# Fitting a helical minibinder to the surface of MprA

The surface this binder covers on MprA, a response regulator from Pirellulaceae, is largely nonpolar. It takes in the exposed side of one helix, the start of another, and the loops leading into them. The binder has 83 residues and lays its first and third helices against this patch. All structures here are computed, and the outcomes reflect predicted interface quality rather than measured affinity.

Target sequence: MATASSLNTDTTAPGLLVEDNMLVQQSLRHALNILGFPSKVAQDGIEAMEMLRSEPFSFVLMDVQMPGKGGIDVLLELRQLDCPNTQVPVVIMSGNESESVIAFRSGANEFLTKPISVKLLAETIQRLKDGKNSHGKDSSN

Starting binder: QSSKKKRKLKLIAYLTEFIMELAEYLFEKGKISEEKFKKIDKKLDELLARFLKAEDSDFDDDDDFDEEEFERIFDFFFQFISN

Each design is made from the best one so far, called the working design, and compared with it. Mutations are always in the binder.

## Helix 1 and its partners on helix 3

Leu11→Phe ranks far worse than the starting design. Leu11 rests against the target's Leu23, and the phenylalanine keeps that contact while also reaching Asn21 and Val24. A rigid ring may fit this edge less well than leucine, though the contacts alone do not explain the loss.

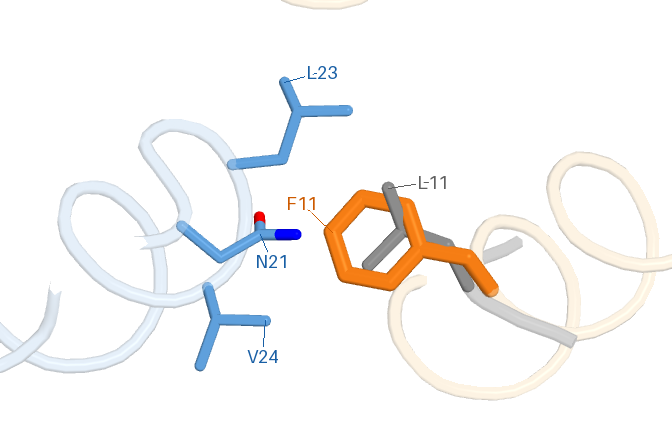
Leu11→Phe beside target Asn21, Leu23 and Val24, with the old side chain gray, the new one orange and target residues blue. In every panel, a dashed line is a polar contact in that particular model; the text counts only contacts that most of the models share.

For Leu11→Glu/Glu21→Val/Asp75→Phe, the predicted effect is strongly negative. The binder can no longer be placed reliably, so we have only the old contacts to reason from. Leu11 touched the target's Leu23, Glu21 hydrogen-bonded to the backbone of its Val118, and Asp75 hydrogen-bonded to its His30. The mutations put a charge at a nonpolar contact and remove the side-chain groups behind both bonds, and any of these changes could be responsible.

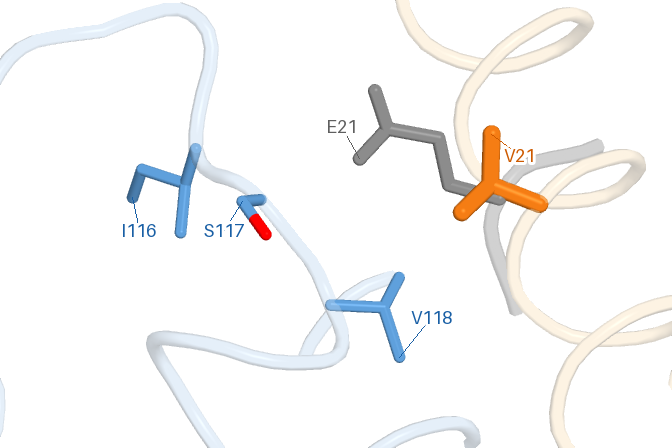
Glu21→Val near target Ile116, Ser117 and Val118.

Tyr25→Phe is predicted to be neutral, and the working design keeps its tyrosine. Either ring lies against the target's Leu35, Val118, Lys119 and Ala122. The two differ only by a hydroxyl, so the ring itself appears to do the work.

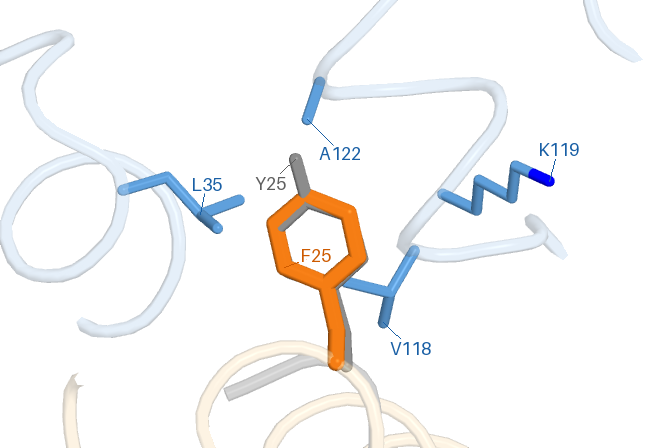
Tyr25→Phe among target Leu35, Val118, Lys119 and Ala122.

Tyr14→His/Glu21→Val/Phe78→His brings a large predicted loss, and its docking is uncertain. Tyr14 lay against the target's Pro115, while Phe78 spanned its Ser27, His30, Ala31 and Ile34. Histidine is smaller and more polar than either residue and may cover these surfaces poorly. Valine again cannot make Glu21's hydrogen bond, so the causes cannot be separated.

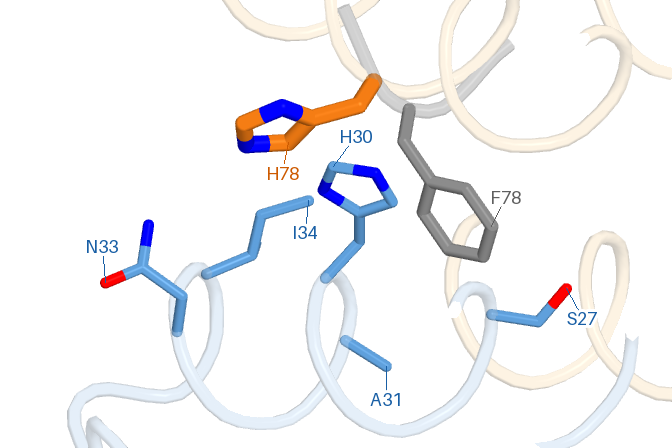
Phe78→His, laid onto the earlier design's pose, with target Ser27, His30, Ala31 and Ile34.

Glu67→Lys ranks much worse. The glutamate, on helix 3, had no steady contact with the target, whereas the lysine reaches the target's Met22. That contact does not account for the result. One possibility is that reversing a charge in this very acidic stretch disturbs the binder's own structure.

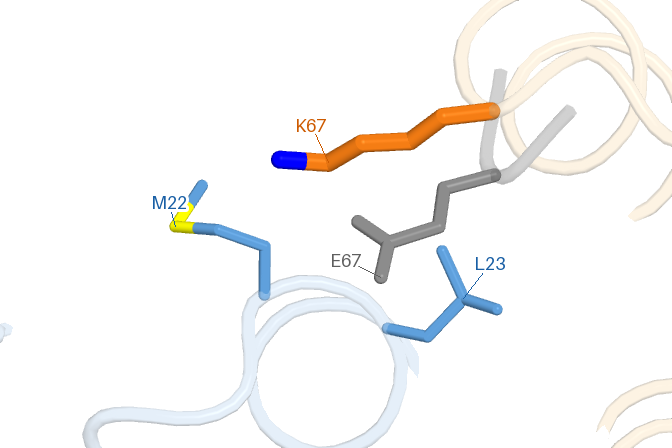
Glu67→Lys near target Met22 and Leu23.

Glu21→Val/Glu67→Val/Asp75→Leu is predicted to be highly damaging, with no dependable model of the complex. All three mutations trade a carboxylate for a hydrocarbon. Glu67 had no regular partner, but the replacements at 21 and 75 cannot reproduce the hydrogen bonds to the target's Val118 and His30.

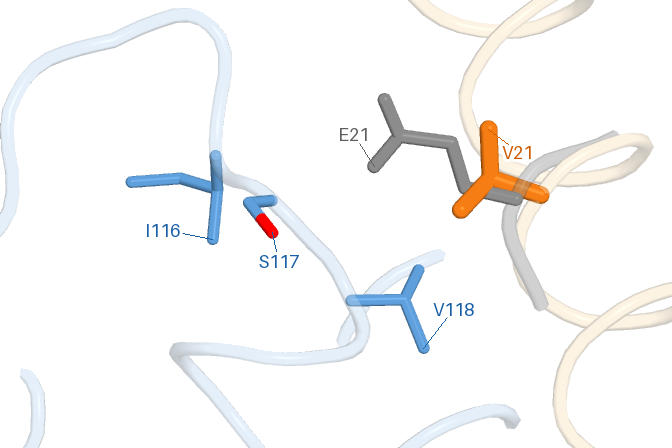
Glu21→Val beside target Ile116, Ser117 and Val118.

Glu21→Leu, made alone, also ranks far worse and leaves the binder's position unresolved. Leucine could in principle touch the target's Val118, as glutamate did, but it cannot accept a hydrogen bond. Val118 sits at the start of a helix, where backbone NH groups lack their usual partners and a carboxylate is well suited to cap them. Losing such a cap would explain this result and may contribute to the losses with valine.

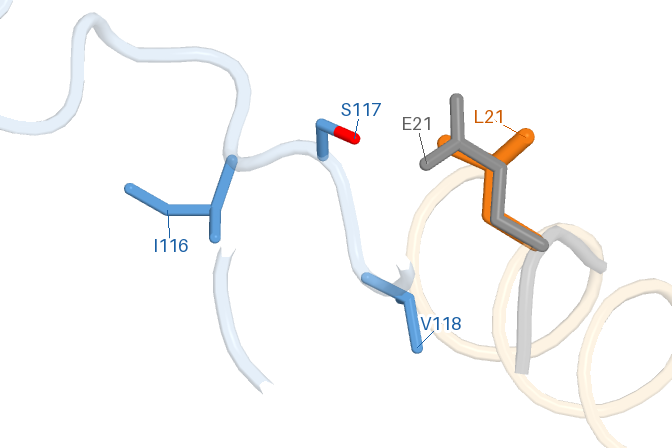
Glu21→Leu near target Ile116, Ser117 and Val118.

## Helix 3 along the target's Leu23 to Ile34

Phe70→Val ranks better and becomes the working design. Both side chains touch the target's Leu23. Elsewhere, the binder's Tyr14 gains a hydrogen bond to the backbone of target Ile116, and the binder's Leu11 loses its contact with Leu23. The smaller side chain may let the helices settle differently against the target.

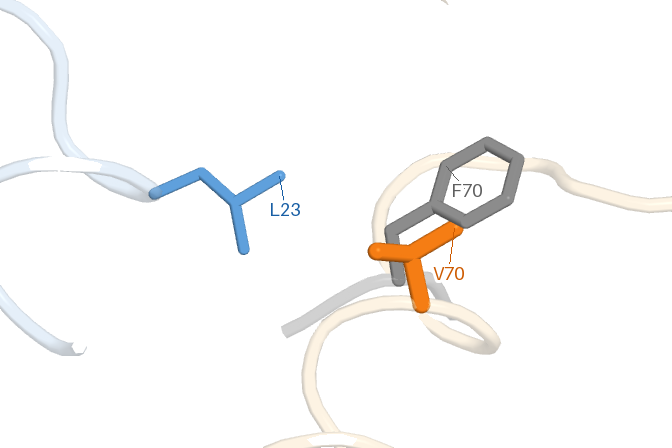
Phe70→Val beside target Leu23.

Ile81→Trp is predicted to be strongly deleterious. Tryptophan still meets the target's Ile34, but distant contacts shift. The binder's Tyr14 leaves target Pro115 and Ile116 for Leu23 and Val24, its Phe18 picks up target Ser27, and its Asp75 loses the bond to target His30. The bulky ring seems to push the whole binder out of register.

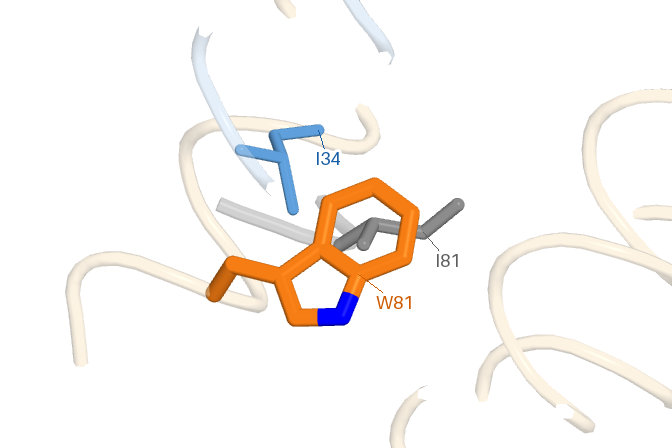
Ile81→Trp against target Ile34.

Asp62→Asn/Glu67→Asn/Glu71→Leu ranks about the same and is not kept. Glu71 only grazed the target's Leu23 and Gln26, whereas leucine lies against both and against Met22. The binder's Asn67 now touches target Leu23, as does its Leu11 once more, while loop position 62 still has no steady partner. The added contacts bring no net predicted benefit.

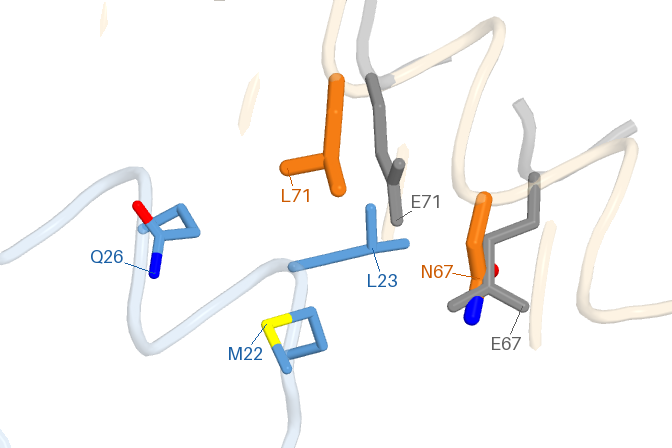
Glu71→Leu and Glu67→Asn near target Met22, Leu23 and Gln26.

Thr16→Ile/Lys39→Arg/Glu71→Leu gives a predicted gain, and all three mutations enter the working design. Leu71 turns the glutamate's glancing approach into steady contact with the target's Leu23 and Gln26, and its backbone hydrogen-bonds to Gln26. The binder's Glu67 also comes to touch target Leu23. Positions 16 and 39 have no steady target contact before or after. Leucine suits the nonpolar Leu23, but it cannot take sole credit: it is not tested alone, and the previous design carries it without a gain.

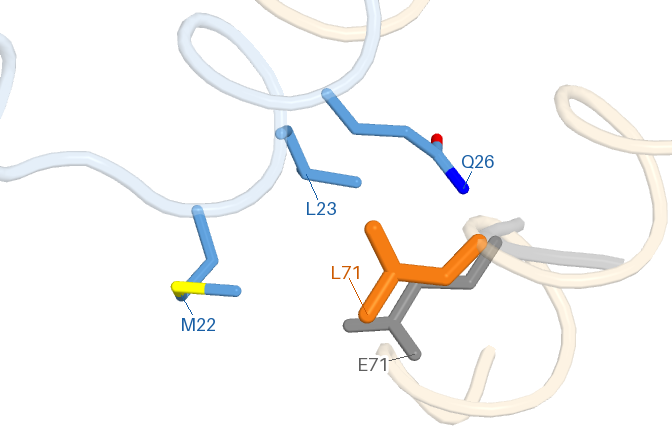
Glu71→Leu beside target Met22, Leu23 and Gln26.

## Around the target's Pro115 to Val118, and a binder loop

The predicted effect of Phe18→Leu/Glu21→Pro/Asp75→His is sharply negative, and no reliable arrangement of the complex emerges. Phe18 filled the space among the target's Leu28, Ala31 and Val118, and leucine offers less bulk. In the working design, Glu21 hydrogen-bonds to target Ser117 as well as to the Val118 backbone. Proline can do neither and tends to break helices, while histidine at 75 may not preserve the bond to target His30.

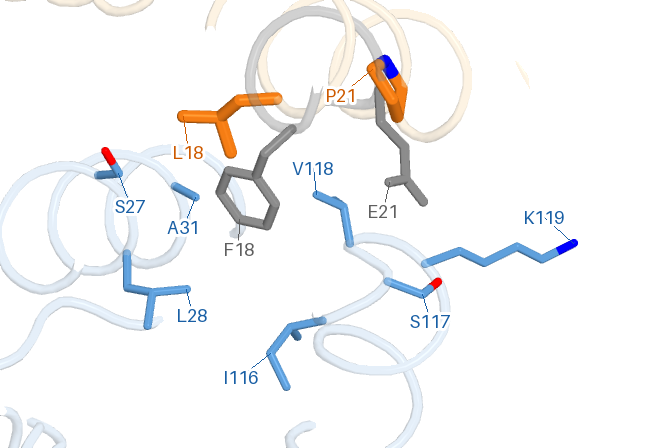
Phe18→Leu and Glu21→Pro with target Leu28, Ala31, Ser117 and Val118.

Leu11→Ser/Tyr14→Trp/Phe18→Tyr ranks far below the working design, again without a trustworthy placement. Serine gives up the nonpolar bulk with which Leu11 now covers the target's Leu23 and Val24. Tryptophan needs more room than Tyr14 beside target Pro115 and Ile116, and tyrosine at 18 brings a hydroxyl toward the greasy Leu28, Ala31 and Val118. Each is a plausible cost.

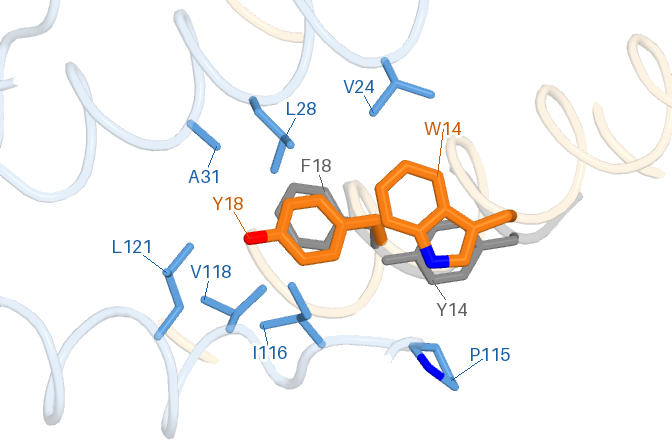
Phe18→Tyr and Tyr14→Trp with target Leu28, Ala31, Pro115, Ile116 and Val118.

Tyr14→Leu is predicted to be tolerated, with no gain, so tyrosine stays. Leucine has no steady target contact, giving up both the contact with Pro115 and the hydrogen bond to the Ile116 backbone. These interactions therefore look dispensable here, which cautions against crediting that bond for the gain from Phe70→Val.

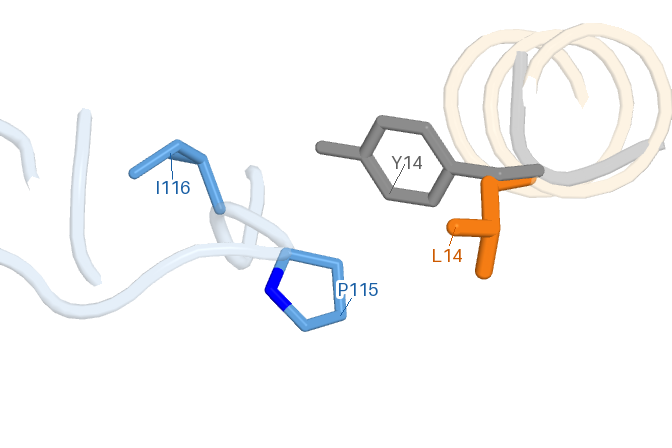
Tyr14→Leu near target Pro115 and Ile116.

A large predicted loss follows Leu15→Glu/Glu21→His/Leu22→Asn, whose position on the target is uncertain. Leu15 covered the target's Leu23 and Val24, and Leu22 its Ala31, Leu35 and Val118. Polar replacements would be costly to bury on these surfaces, and histidine probably substitutes poorly for the carboxylate at 21.

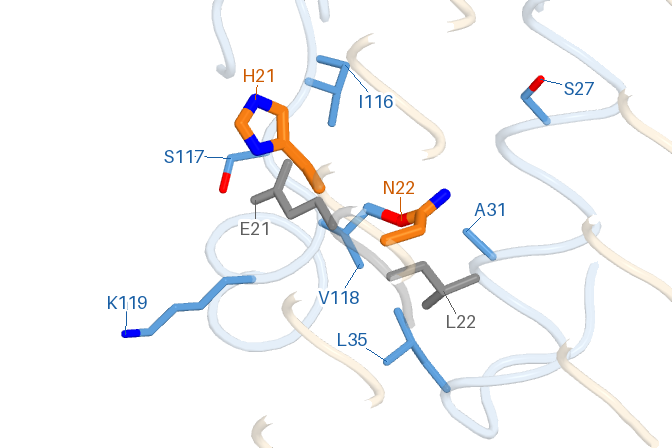
Leu22→Asn and Glu21→His with target Ala31, Leu35, Ser117 and Val118.

Asp64→Glu is predicted to be neutral and is not carried forward. It keeps the negative charge at a loop position where neither residue makes steady contact with the target.

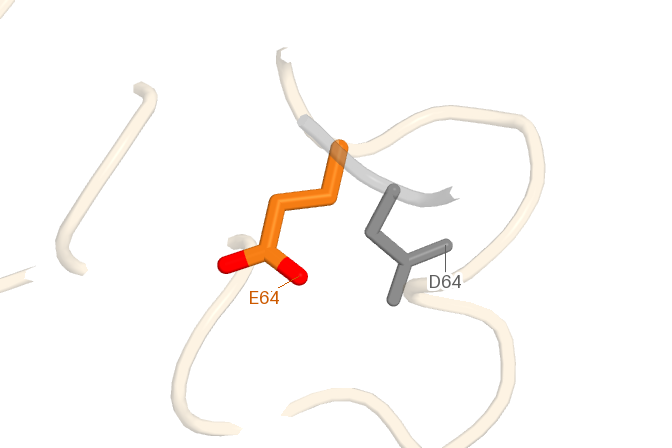
Asp64→Glu, with no target residue close enough to be drawn.

## The space between the target's helices and its flanks

Leu22→Ser is predicted to be severely damaging, and the binder loses any well-defined placement. Leucine bridged the two target helices through Ala31, Leu35 and Val118. Small, polar serine probably leaves that space unfilled. Because the mutation comes alone, it points directly to a need for nonpolar bulk, consistent with the loss in the design carrying Asn22.

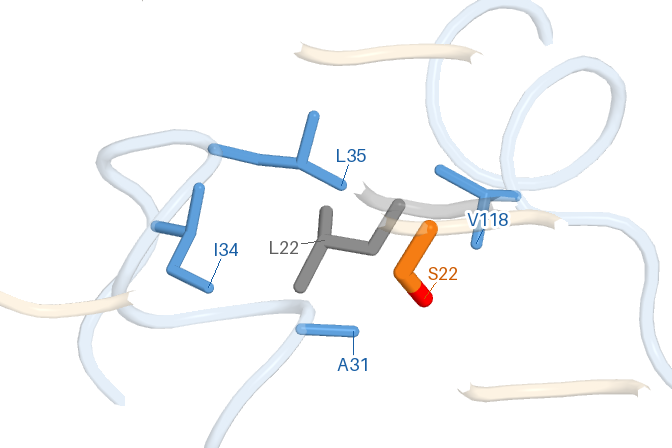
Leu22→Ser among target Ala31, Ile34, Leu35 and Val118.

Glu21→Leu/Leu71→Ser/Phe78→Gln ranks far worse and cannot be docked with any certainty. It removes the carboxylate facing the target's Ser117 and Val118, shrinks the side chain against its Leu23 and Gln26, and takes away the ring spanning Ser27 to Ile34. Glu21→Leu was very damaging alone in the starting design, so this result says little about the other two positions.

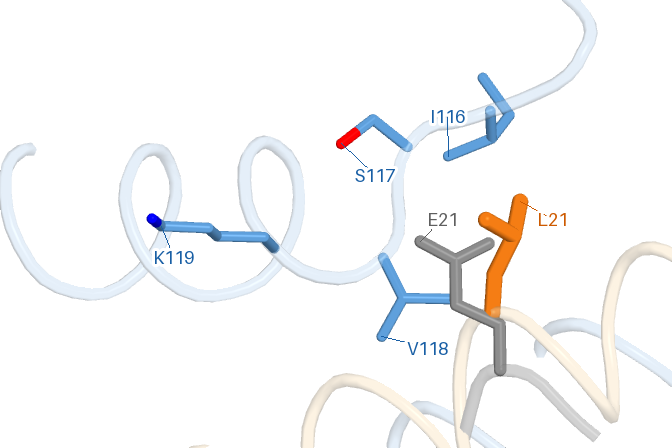
Glu21→Leu beside target Ile116, Ser117, Val118 and Lys119.

## The complete interface

The best design overall carries Thr16→Ile/Lys39→Arg/Phe70→Val/Glu71→Leu. It ranks far better than the start, and its interface is predicted with confidence.

Final binder: QSSKKKRKLKLIAYLIEFIMELAEYLFEKGKISEEKFKRIDKKLDELLARFLKAEDSDFDDDDDFDEEEVLRIFDFFFQFISN

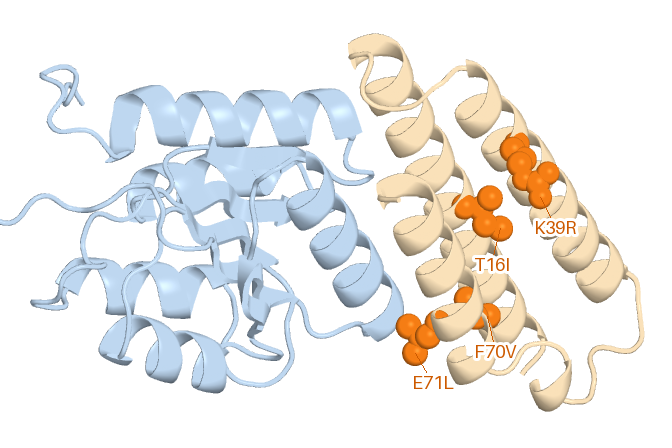
The final complex, with the target pale blue, the binder pale orange and the side chains that differ from the start as orange spheres.

The predictions favor a nonpolar binder face with a well-placed carboxylate. On helix 1, the clearest preferences are for Glu21, bonding to the target's Ser117 and Val118 backbone, and Leu22, filling the space between the target's helices. Every design that replaces either ranks far worse. Binder position 25 accepts tyrosine or phenylalanine, and position 14 tolerates leucine.

Around the target's Leu23, the predictions favor medium-sized aliphatic side chains: leucine over phenylalanine at binder position 11, valine over phenylalanine at 70 and, less certainly, leucine at 71. The binder's Leu15, Phe18 and Phe78 supply further nonpolar cover, and its Asp75 bonds to target His30. These look worth keeping, although they are changed only in combination.

The predictions disfavor tryptophan at binder position 81, lysine at 67, a small polar residue at 22 and a hydrocarbon in place of Glu21. On this surface, a larger side chain or an extra contact is no guarantee of better predicted binding.